The site on this bacterial protein-glutamate methylesterase poses a problem of mixed chemistry. A patch of aliphatic and aromatic side chains lies beside charged groups and exposed backbone, so a binder has to cover greasy surface while finding partners for the polar atoms it takes away from water.

Target sequence: MPPVFTRSFAERLNAMSRLDVKEAETGDRILRGTVLIAPGNKHMEIRRNGAMYYVDIVDGPMVNFVRPSVDVMFRSVAKYAGKNAVGIILTGMGEDGARGLLEMKKAGAYTIAQDEASSVVFGMPKRAVELGGVDRVASLKEIISLLSTL

The starting binder is an antibody Fv: VH: EVQLVESGAEVKKPGASVKVSCKASGYTFTSHEIHWVRQAPGQRLEWMGWILPRFGWTKYSQKFQDRVTITRDTSASTAYMELSSLRSEDTAIYYCARFQKYYSERRPGYLVYTLYYWGQGTLVTVSS VL: QSALTQPASVSGSPGQSITISCTGTSSDVELIDYISWFQQHPGKAPKLMLYDVSDRASGVSSRFSGSKSGNTASLTISGLQAEDEADYYCSSFGSSSELVFGGGTKLTVL

Folding the sequences together gives this model.
């Protein structure tokens, strides 16, 4: 996703919701009621300092033919958050995120894949299920319900 | 061994509420959904909703969503189903059941869900 | 609502094979891809017999088998025994994200 689009997207979501939504910058803390969106053409990694989580926006090669890559983010979540995280893989082509979601599940995170019925493309979620990285398949509506509960 | 033990039978008047408990043992309570299913005398099984205890994440049947509340107490490994504004047609056996997932060998990339472990059922009778 | 339709009753003699059908509506064809079957004796909780159309639950006799064709799933019980007399329900989560049960089939062993 190009950088201009991700900033515009974050600004629209922030205006439309009760959540604080922004395009992520290195050092941004992950706080209750906050949504951080990975900027286009960069990777986003989760880091921890004691009990506090923050993001690190990093350069690097494309992973799974994309940048940002879901696998890059999910692997960092598996490493630094473990059981404190929920991993959700949504509609998309290819396999990006499927292996990272498995790593999150192995680290004790709860993992969810979007179901076929609510997916535009049932590629990434299907691959995540095939690898054994999914605790629950859920509709987009059910996933939104979970986010409201957290 | 996985066990689900429900609270005892109850008799209620129309307009009252009932709260049925489901105490789980033999597994990690927070890791598996608990589903609630009822069966009126001579009738089919009806799904009411579920809770994932780890997060308190719930989903309710459209039929019951205005009257049912499903909760849990993680320290007691217990799920609860509360049905309000009771009517005589709410007379039924109320079951809790534990969600089970399987990776489909028949359809790789798909999960299959079912209810493998069931409580013994709680008879709720609504009469004036 | 989308429903799973079962015959109200079936009967057979000991040693025979019987089949119980479970048909989805044309609007919910996907329900049949996720069928489970439950056995329920009077006064007891349902017992899972089959899931994912044809996979037997742990401890279930190989006399119980499942299949599907088109928009219909089938439970077949071979070598019918008196203890098989019970109500049988098909169920599915399908694409609706709600659990759906068929109306149930009463099996009588003559």
């Amino acid at each position: 996703m190009p950088p201009v689009f991700t900033r515009s997207f974050a600004e629209r979501l922030n205006a439309m919701s009760r959540l604080d939504v922004k395009e992520a910058e290195t050092g941004d803390r992950i706080l209750r009621g906050t949504v951080l969106i990975a900027p286009g053409n960069k990777h986003m990694e989760i880091r921890r300092n004691g009990a506090m989580y923050y993001v690190d926006i990093v350069d690097g090669p494309m992973v799974n033919f994309v940048r940002p890559s879901v696998d890059v983010m999910f692997r960092s979540v598996a490493k630094y958050a473990g059981k404190n995280a929920v991993g959700i893989i949504l509609t998309g082509m290819g396999e990006d995120g499927a292996r990272g979601l498995l790593e999150m599940k192995k680290a004790g995170a709860y993992t969810i894949a979007q179901d076929e019925a609510s997916s535009v493309v049932f590629g990434m979620p299907k691959r995540a299920v095939e690898l054994g990285g999914v605790d629950r398949v859920a509709s987009l509506k059910e996933i939104i319900s979970l986010l409201s509960t957290l | 061994e996985v066990q689900l033990v429900e609270s005892g039978a109850e008799v209620k008047k129309p307009g009252a509420s009932v709260k049925v408990s489901c105490k789980a043992s033999g597994y990690t309570f927070t890791s598996h959904e608990i589903h609630w299913v009822r069966q009126a005398p001579g009738q089919r099984l009806e799904w009411m909703g579920w809770i994932l205890p780890r997060f308190g994440w719930t989903k309710y049947s459209q039929k019951f969503q205005d009257r049912v509340t499903i909760t849990r107490d993680t320290s007691a490994s217990t799920a609860y189903m509360e049905l309000s504004s009771l009517r005589s047609e709410d007379t039924a056996i109320y079951y809790c059941a534990r969600f089970q997932k399987y990776y489909s060998e028949r359809r790789p990339g798909y999960l299959v869900y079912t209810l493998y472990y069931w409580g013994q059922g709680t008879l709720v009778t609504v009469s004036s | 609502q989308s429903a799973l339709t079962q015959p109200a009753s079936v009967s057979g003699s000991p040693g025979q094979s019987i089949t119980i059908s479970c048909t989805g509506t044309s609007s919910d064809v996907e329900l049949i891809d996720y069928i489970s079957w439950f056995q329920q004796h009077p006064g007891k909780a349902p017992k899972l017999m089959l899931y994912d159309v044809s996979d037997r639950a742990s401890g279930v006799s190989s006399r119980f088998s499942g299949s599907k064709s088109g928009n219909t799933a089938s439970l077949t019980i071979s070598g019918l025994q008196a203890e098989d007399e019970a109500d049988y329900y098909c169920s599915s989560f399908g694409s609706s994200s709600e659990l759906v049960f068929g109306g149930g089939t009463k099996l009588t062993v003559l």

HC and LC mark the binder's heavy and light chains, each numbered sequentially. Every structure and binding effect described here is a computed prediction, and none has been measured.

At the start, HC L52, R54, F55 and W57 of CDR-H2 cover the patch around target Y110 and L146. CDR-H3 lies along target V129 to V137 and reaches target E116 and F122, while HC E33 forms a salt bridge with target R136. Each mutant is made from, and compared with, the best design so far, called the working design.

## Mutant 1: two CDR-H3 tyrosines

With HC Y103->I/Y113->A, computed binding goes up. HC Y103 rests against target V129 and G132 and hydrogen-bonds to the backbone of target G132 and V134, whereas isoleucine only brushes this area. HC Y113 bonds to the backbone of target V137, and alanine makes no lasting contact.

These losses do not explain the gain, but contacts also change elsewhere. HC W57 picks up target Y110 and L150 and a hydrogen bond to target T149, although it leaves target E142, HC F55 leaves target L146, and HC F99 leaves target R136. The smaller side chains may let the tryptophan settle better. Both mutations enter the working design.

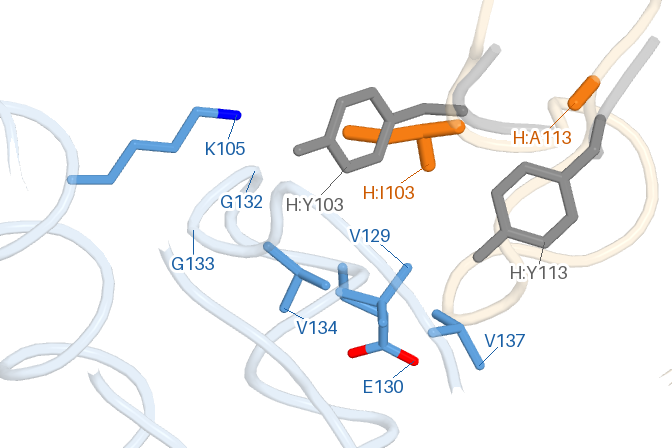
HC Y103->I/Y113->A, with old side chains in gray, new ones in orange, and target residues including V129, G132, V134 and V137 in blue. The close-ups each come from a single predicted structure, whose polar contacts are dashed; the text counts only contacts that most of the models share.

## Mutant 2: HC 54 and 110

Predicted binding is sharply reduced by HC R54->K/Y110->R. HC R54 hydrogen-bonds to the backbone of target K83 and G108 and lies against target Y110. The binder's own tyrosine, HC Y110, bonds to target E116 and touches target F122. The mutant cannot be placed reliably, so only the old contacts offer clues: lysine lacks arginine's flat, multi-donor tip, and arginine may replace an aromatic ring poorly.

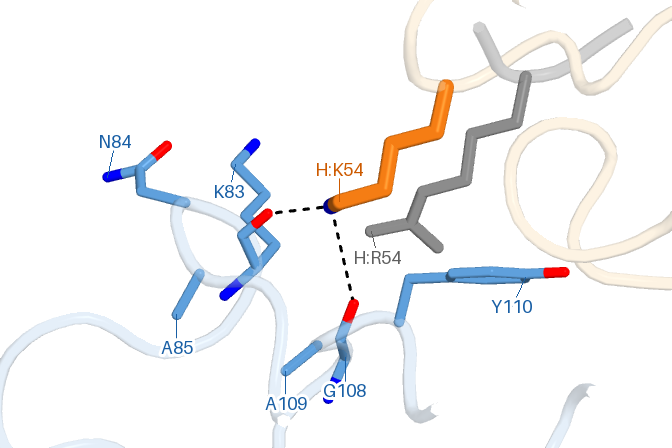
HC R54->K near target K83, G108 and Y110.

## Mutant 3: CDR-H3 and CDR-L3

HC I103->Y with LC S95->F/S96->L is expected to give a much weaker binder. All three outgoing residues only graze the target, both serines near target E142, and no dependable complex emerges. Since the starting design accommodates HC Y103, suspicion falls on the bulky, nonpolar LC replacements, though they are not tested alone.

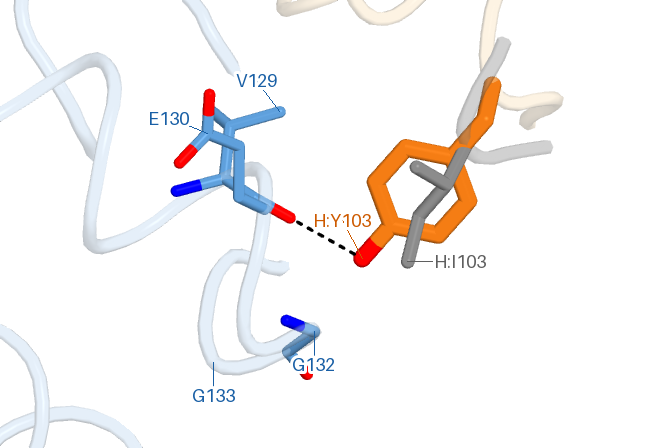
HC I103->Y beside target V129, E130 and G132.

## Mutant 4: HC 54, 103 and 108

For HC R54->Q/I103->L/P108->H, computed binding goes far down, and the binding geometry is uncertain. HC I103 and P108 make only glancing contact around target E130. The likelier cost is at HC 54, where a shorter, neutral glutamine may miss the target backbone.

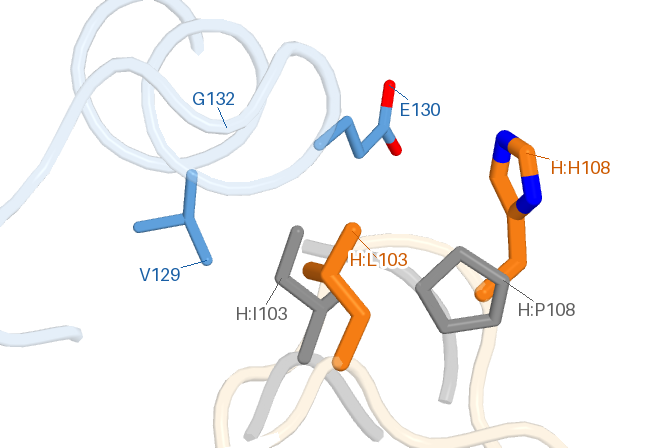
HC I103->L/P108->H overlaid on the working design's pose, near target V129, E130 and G132.

## Mutant 5: two aromatic positions

HC W57->G/Y110->L greatly reduces predicted binding, leaving no trustworthy placement. Glycine has nothing to replace the indole that spans target Y110, I112, L146 and L150, and leucine cannot hydrogen-bond to target E116. Either loss could be responsible.

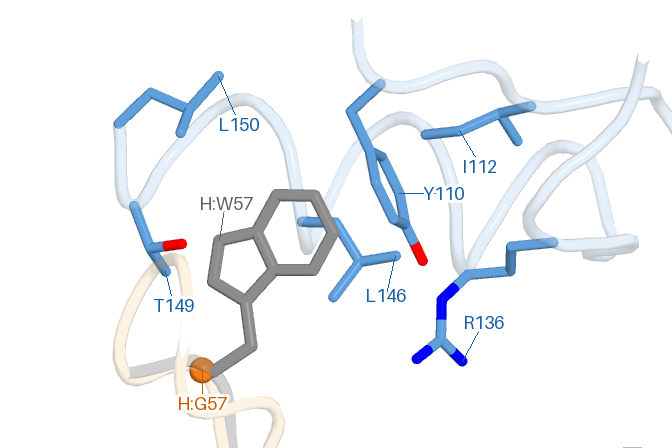
HC W57->G superimposed on the working design's pose, with target Y110, I112, L146, T149 and L150.

## Mutant 6: three loops

Predicted binding is improved by HC H32->Y/F99->V with LC S96->K. Neither HC position holds a steady target contact before or after, and LC K96, like the serine, only skims target E142. Elsewhere, HC L111 loses its packing against target V129. Attraction between lysine and glutamate, or better loop support, might help, but the contacts do not account for the result. All three mutations join the working design.

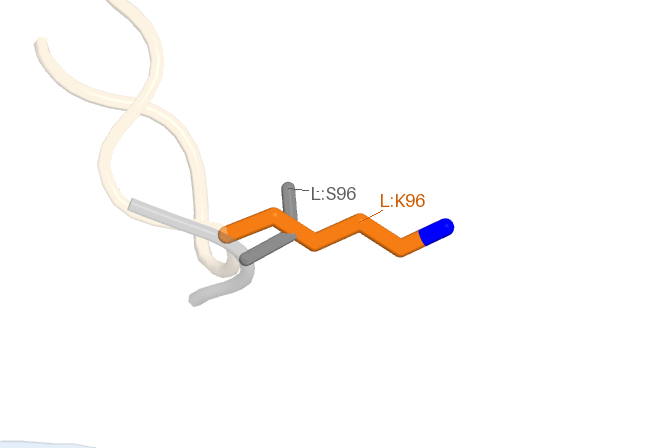
LC S96->K, with no target residue close enough to draw.

## Mutant 7: HC 57, 101 and 110

A far weaker binder is expected from HC W57->I/K101->Q/Y110->N, whose contacts cannot be assigned. Isoleucine is hydrophobic but lacks tryptophan's breadth and its donor for target T149, while asparagine may fall short of target E116. HC K101 bonds to the backbone of target D135 but sits near the like charge of target R136, so neutralizing it could cut either way.

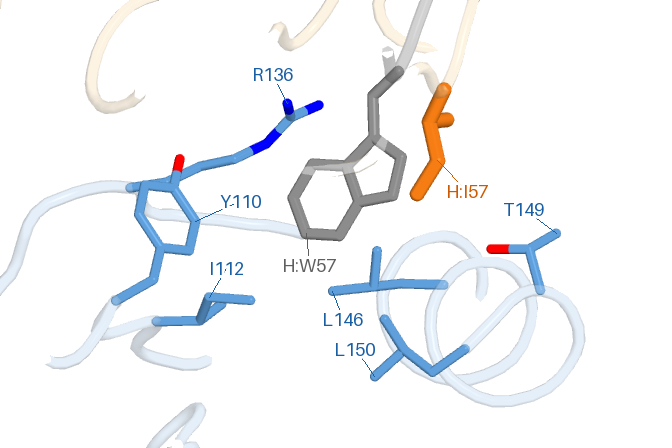
HC W57->I facing target Y110, I112, L146 and T149.

## Mutant 8: CDR-H2 neighbors

Computed binding goes down steeply with HC R54->K/F55->N, and the model finds no convincing arrangement. HC F55 nestles against target V86, Y110 and L150, a nonpolar surface that probably suits asparagine poorly. The lysine also appears in mutant 2, but its own effect is isolated in neither.

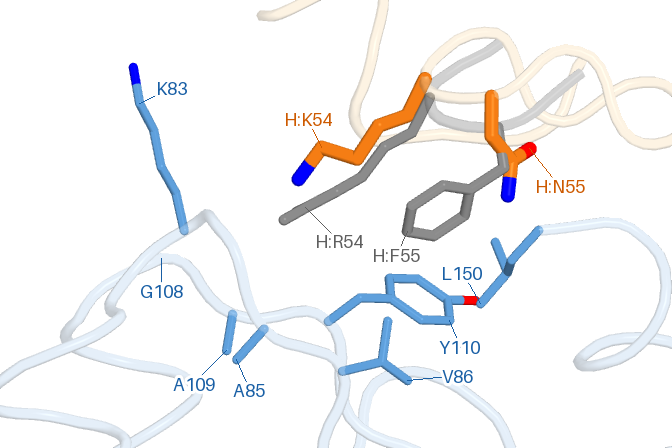
HC R54->K/F55->N laid onto the working design's pose, near target K83, V86, Y110 and L150.

## Mutant 9: three nonpolar positions

After HC L52->N/F55->Q/L111->G, predicted binding is much reduced. HC L52 touches target Y110, as HC F55 does, and HC L111 lies against target R136 and V137. The new complex is unresolved, but removing hydrophobic surface from two loops is a plausible cause.

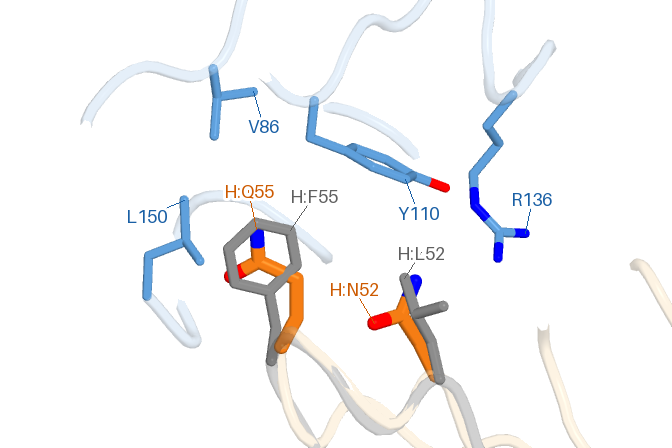
HC L52->N/F55->Q overlaid on the working design's pose, with target V86, Y110, R136 and L150.

## Mutant 10: along CDR-H3

HC I103->G/G109->P/Y110->N sends computed binding far down, with no reliable structure to inspect. The ring that meets target E116 and F122 is gone. HC I103 and G109 hardly meet the target, but glycine loosens a backbone and proline restricts it, so the loop's shape may change too.

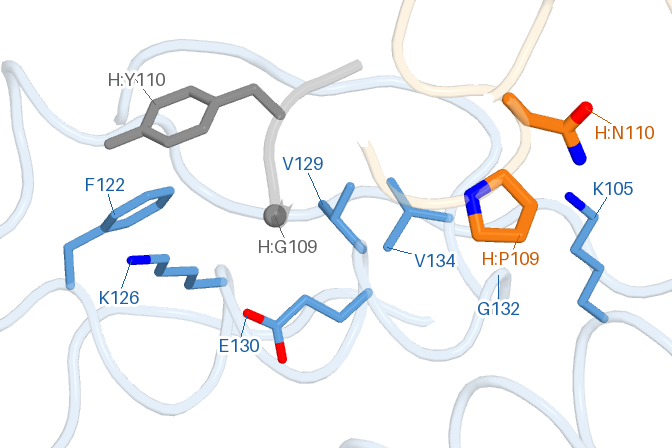
HC G109->P/Y110->N placed on the working design's pose, near target F122, K126 and V129.

## Mutant 11: leucine isomers

The HC L52->I/L111->I mutant is expected to be a much weaker binder, and its orientation is unsettled. Size and hydrophobicity are preserved, but the branch moves next to the backbone. This suggests that shape matters against target Y110, against target R136 and V137, or in both places.

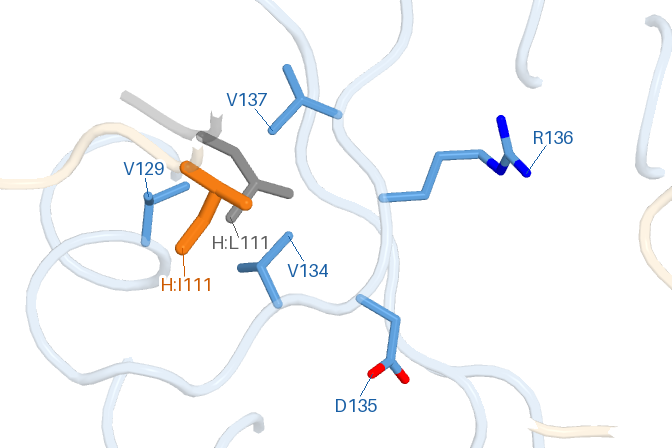
HC L111->I superimposed on the working design's pose, beside target V134, R136 and V137.

## Mutant 12: charges in CDR-H2

With HC L52->E/F55->R, predicted binding is heavily reduced. No credible binding mode appears, perhaps because two charged groups would have to shed water to occupy the nonpolar patch at target V86, Y110 and L150.

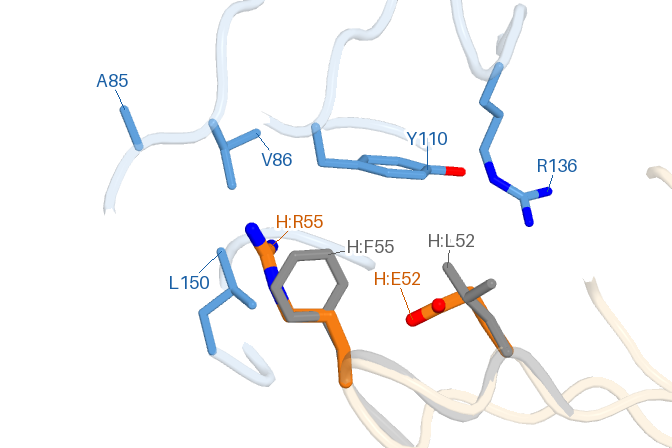
HC L52->E/F55->R laid onto the working design's pose, facing target V86, Y110 and L150.

## Mutant 13: HC 57, 101 and 109

Computed binding drops a long way for HC W57->I/K101->R/G109->T, leaving the new contacts unknown. As in mutants 5 and 7, losing the tryptophan's broad coverage may contribute. Arginine also keeps a positive charge near target R136, and threonine may crowd the loop.

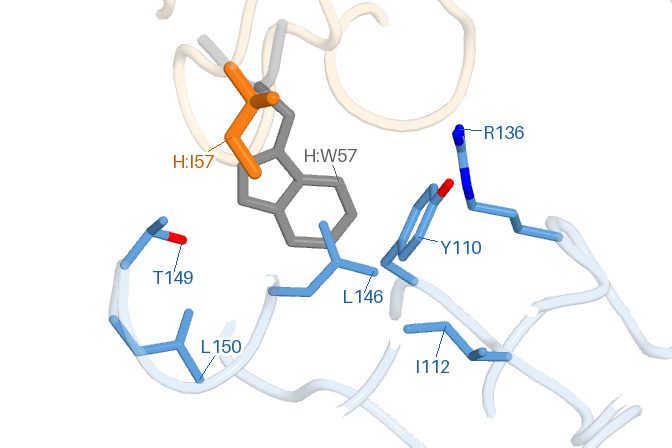
HC W57->I among target I112, R136, L146 and L150.

## Mutant 14: HC 54, 109 and 111

HC R54->H/G109->A/L111->D is expected to make a far weaker binder, and it cannot be positioned with confidence. Histidine may not reach the backbone of target K83 and G108. Aspartate could in principle pair with target R136, but it gives up the nonpolar surface that leucine presents there.

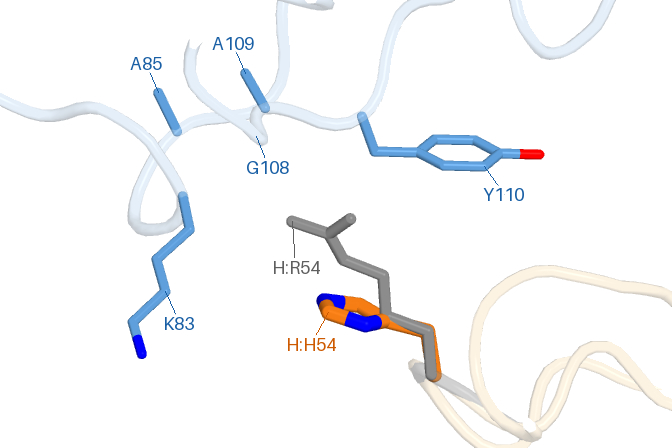
HC R54->H overlaid on the working design's pose, near target K83, G108 and Y110.

## Mutant 15: HC 108 and 110

Predicted binding is greatly reduced with HC P108->T/Y110->F. Threonine presses against target K126 and E130, which proline only grazes. Phenylalanine, however, loses the tyrosine's contacts with target E116 and F122 and merely brushes target V129. The binder shifts, and HC W57 comes off target Y110. The tyrosine hydroxyl may anchor the loop, though losing proline's rigidity could also explain the shift.

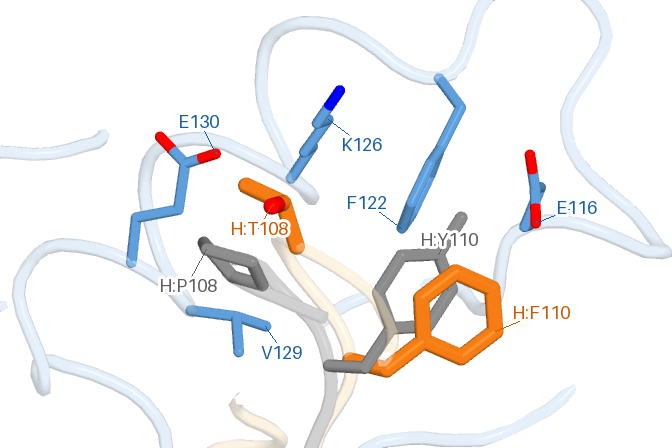
HC P108->T/Y110->F with target E116, F122, K126, V129 and E130.

## Mutant 16: HC 54 and 111

For HC R54->Y/L111->Q, computed binding goes down sharply, without a well-defined complex. Tyrosine probably cannot copy arginine's bonds to the target backbone, and glutamine puts a polar amide where leucine meets target R136 and V137.

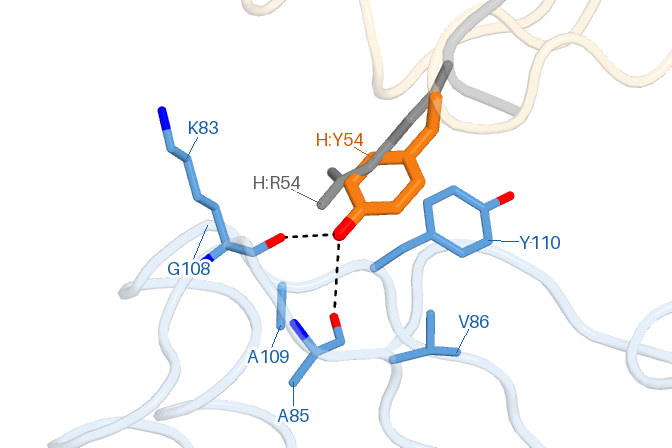
HC R54->Y beside target K83, G108 and Y110.

## What this target wants

The best design overall is mutant 6, carrying HC H32->Y/F99->V/Y103->I/Y113->A and LC S96->K. Its predicted binding is much improved over the start, and its interface is modelled with moderate confidence.

Final sequence: VH: EVQLVESGAEVKKPGASVKVSCKASGYTFTSYEIHWVRQAPGQRLEWMGWILPRFGWTKYSQKFQDRVTITRDTSASTAYMELSSLRSEDTAIYYCARVQKYISERRPGYLVATLYYWGQGTLVTVSS VL: QSALTQPASVSGSPGQSITISCTGTSSDVELIDYISWFQQHPGKAPKLMLYDVSDRASGVSSRFSGSKSGNTASLTISGLQAEDEADYYCSSFGSKSELVFGGGTKLTVL

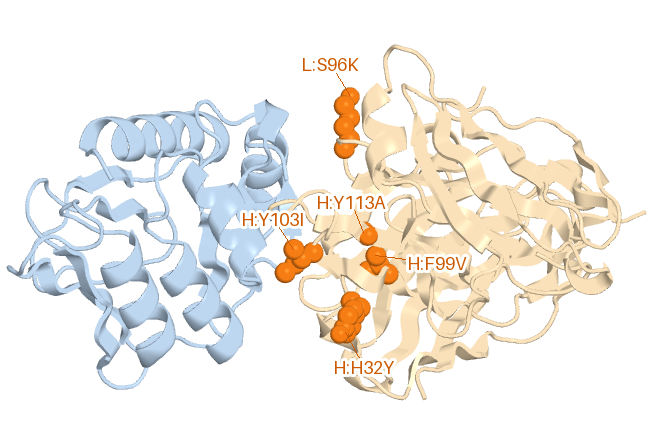
The final complex, with the target in pale blue, the binder in pale orange, and side chains that differ from the start as orange spheres.

The predictions favor a hydrophobic CDR-H2 over target V86, Y110, I112, L146 and L150: leucine at HC 52, phenylalanine at HC 55, and a tryptophan at HC 57 that also bonds to target T149. HC L111 supplies a second nonpolar contact at target R136 and V137, and HC W50 also rests on that arginine.

Around these contacts, the favored design pairs HC R54 with the backbone of target K83 and G108, HC Y110 with target E116, HC E33 with target R136, HC K101 with the backbone of target D135, and LC S97 with target E142.

The predicted gains come with smaller side chains at HC 99, 103 and 113, alongside HC Y32 and LC K96. The predictions disfavor sets of mutations that shrink, rebranch or add polarity to the hydrophobic contacts at HC 52, 55, 57 and 111, or that replace HC R54 or Y110, even with close relatives. Because every mutant changes several residues, each single-position preference remains an inference.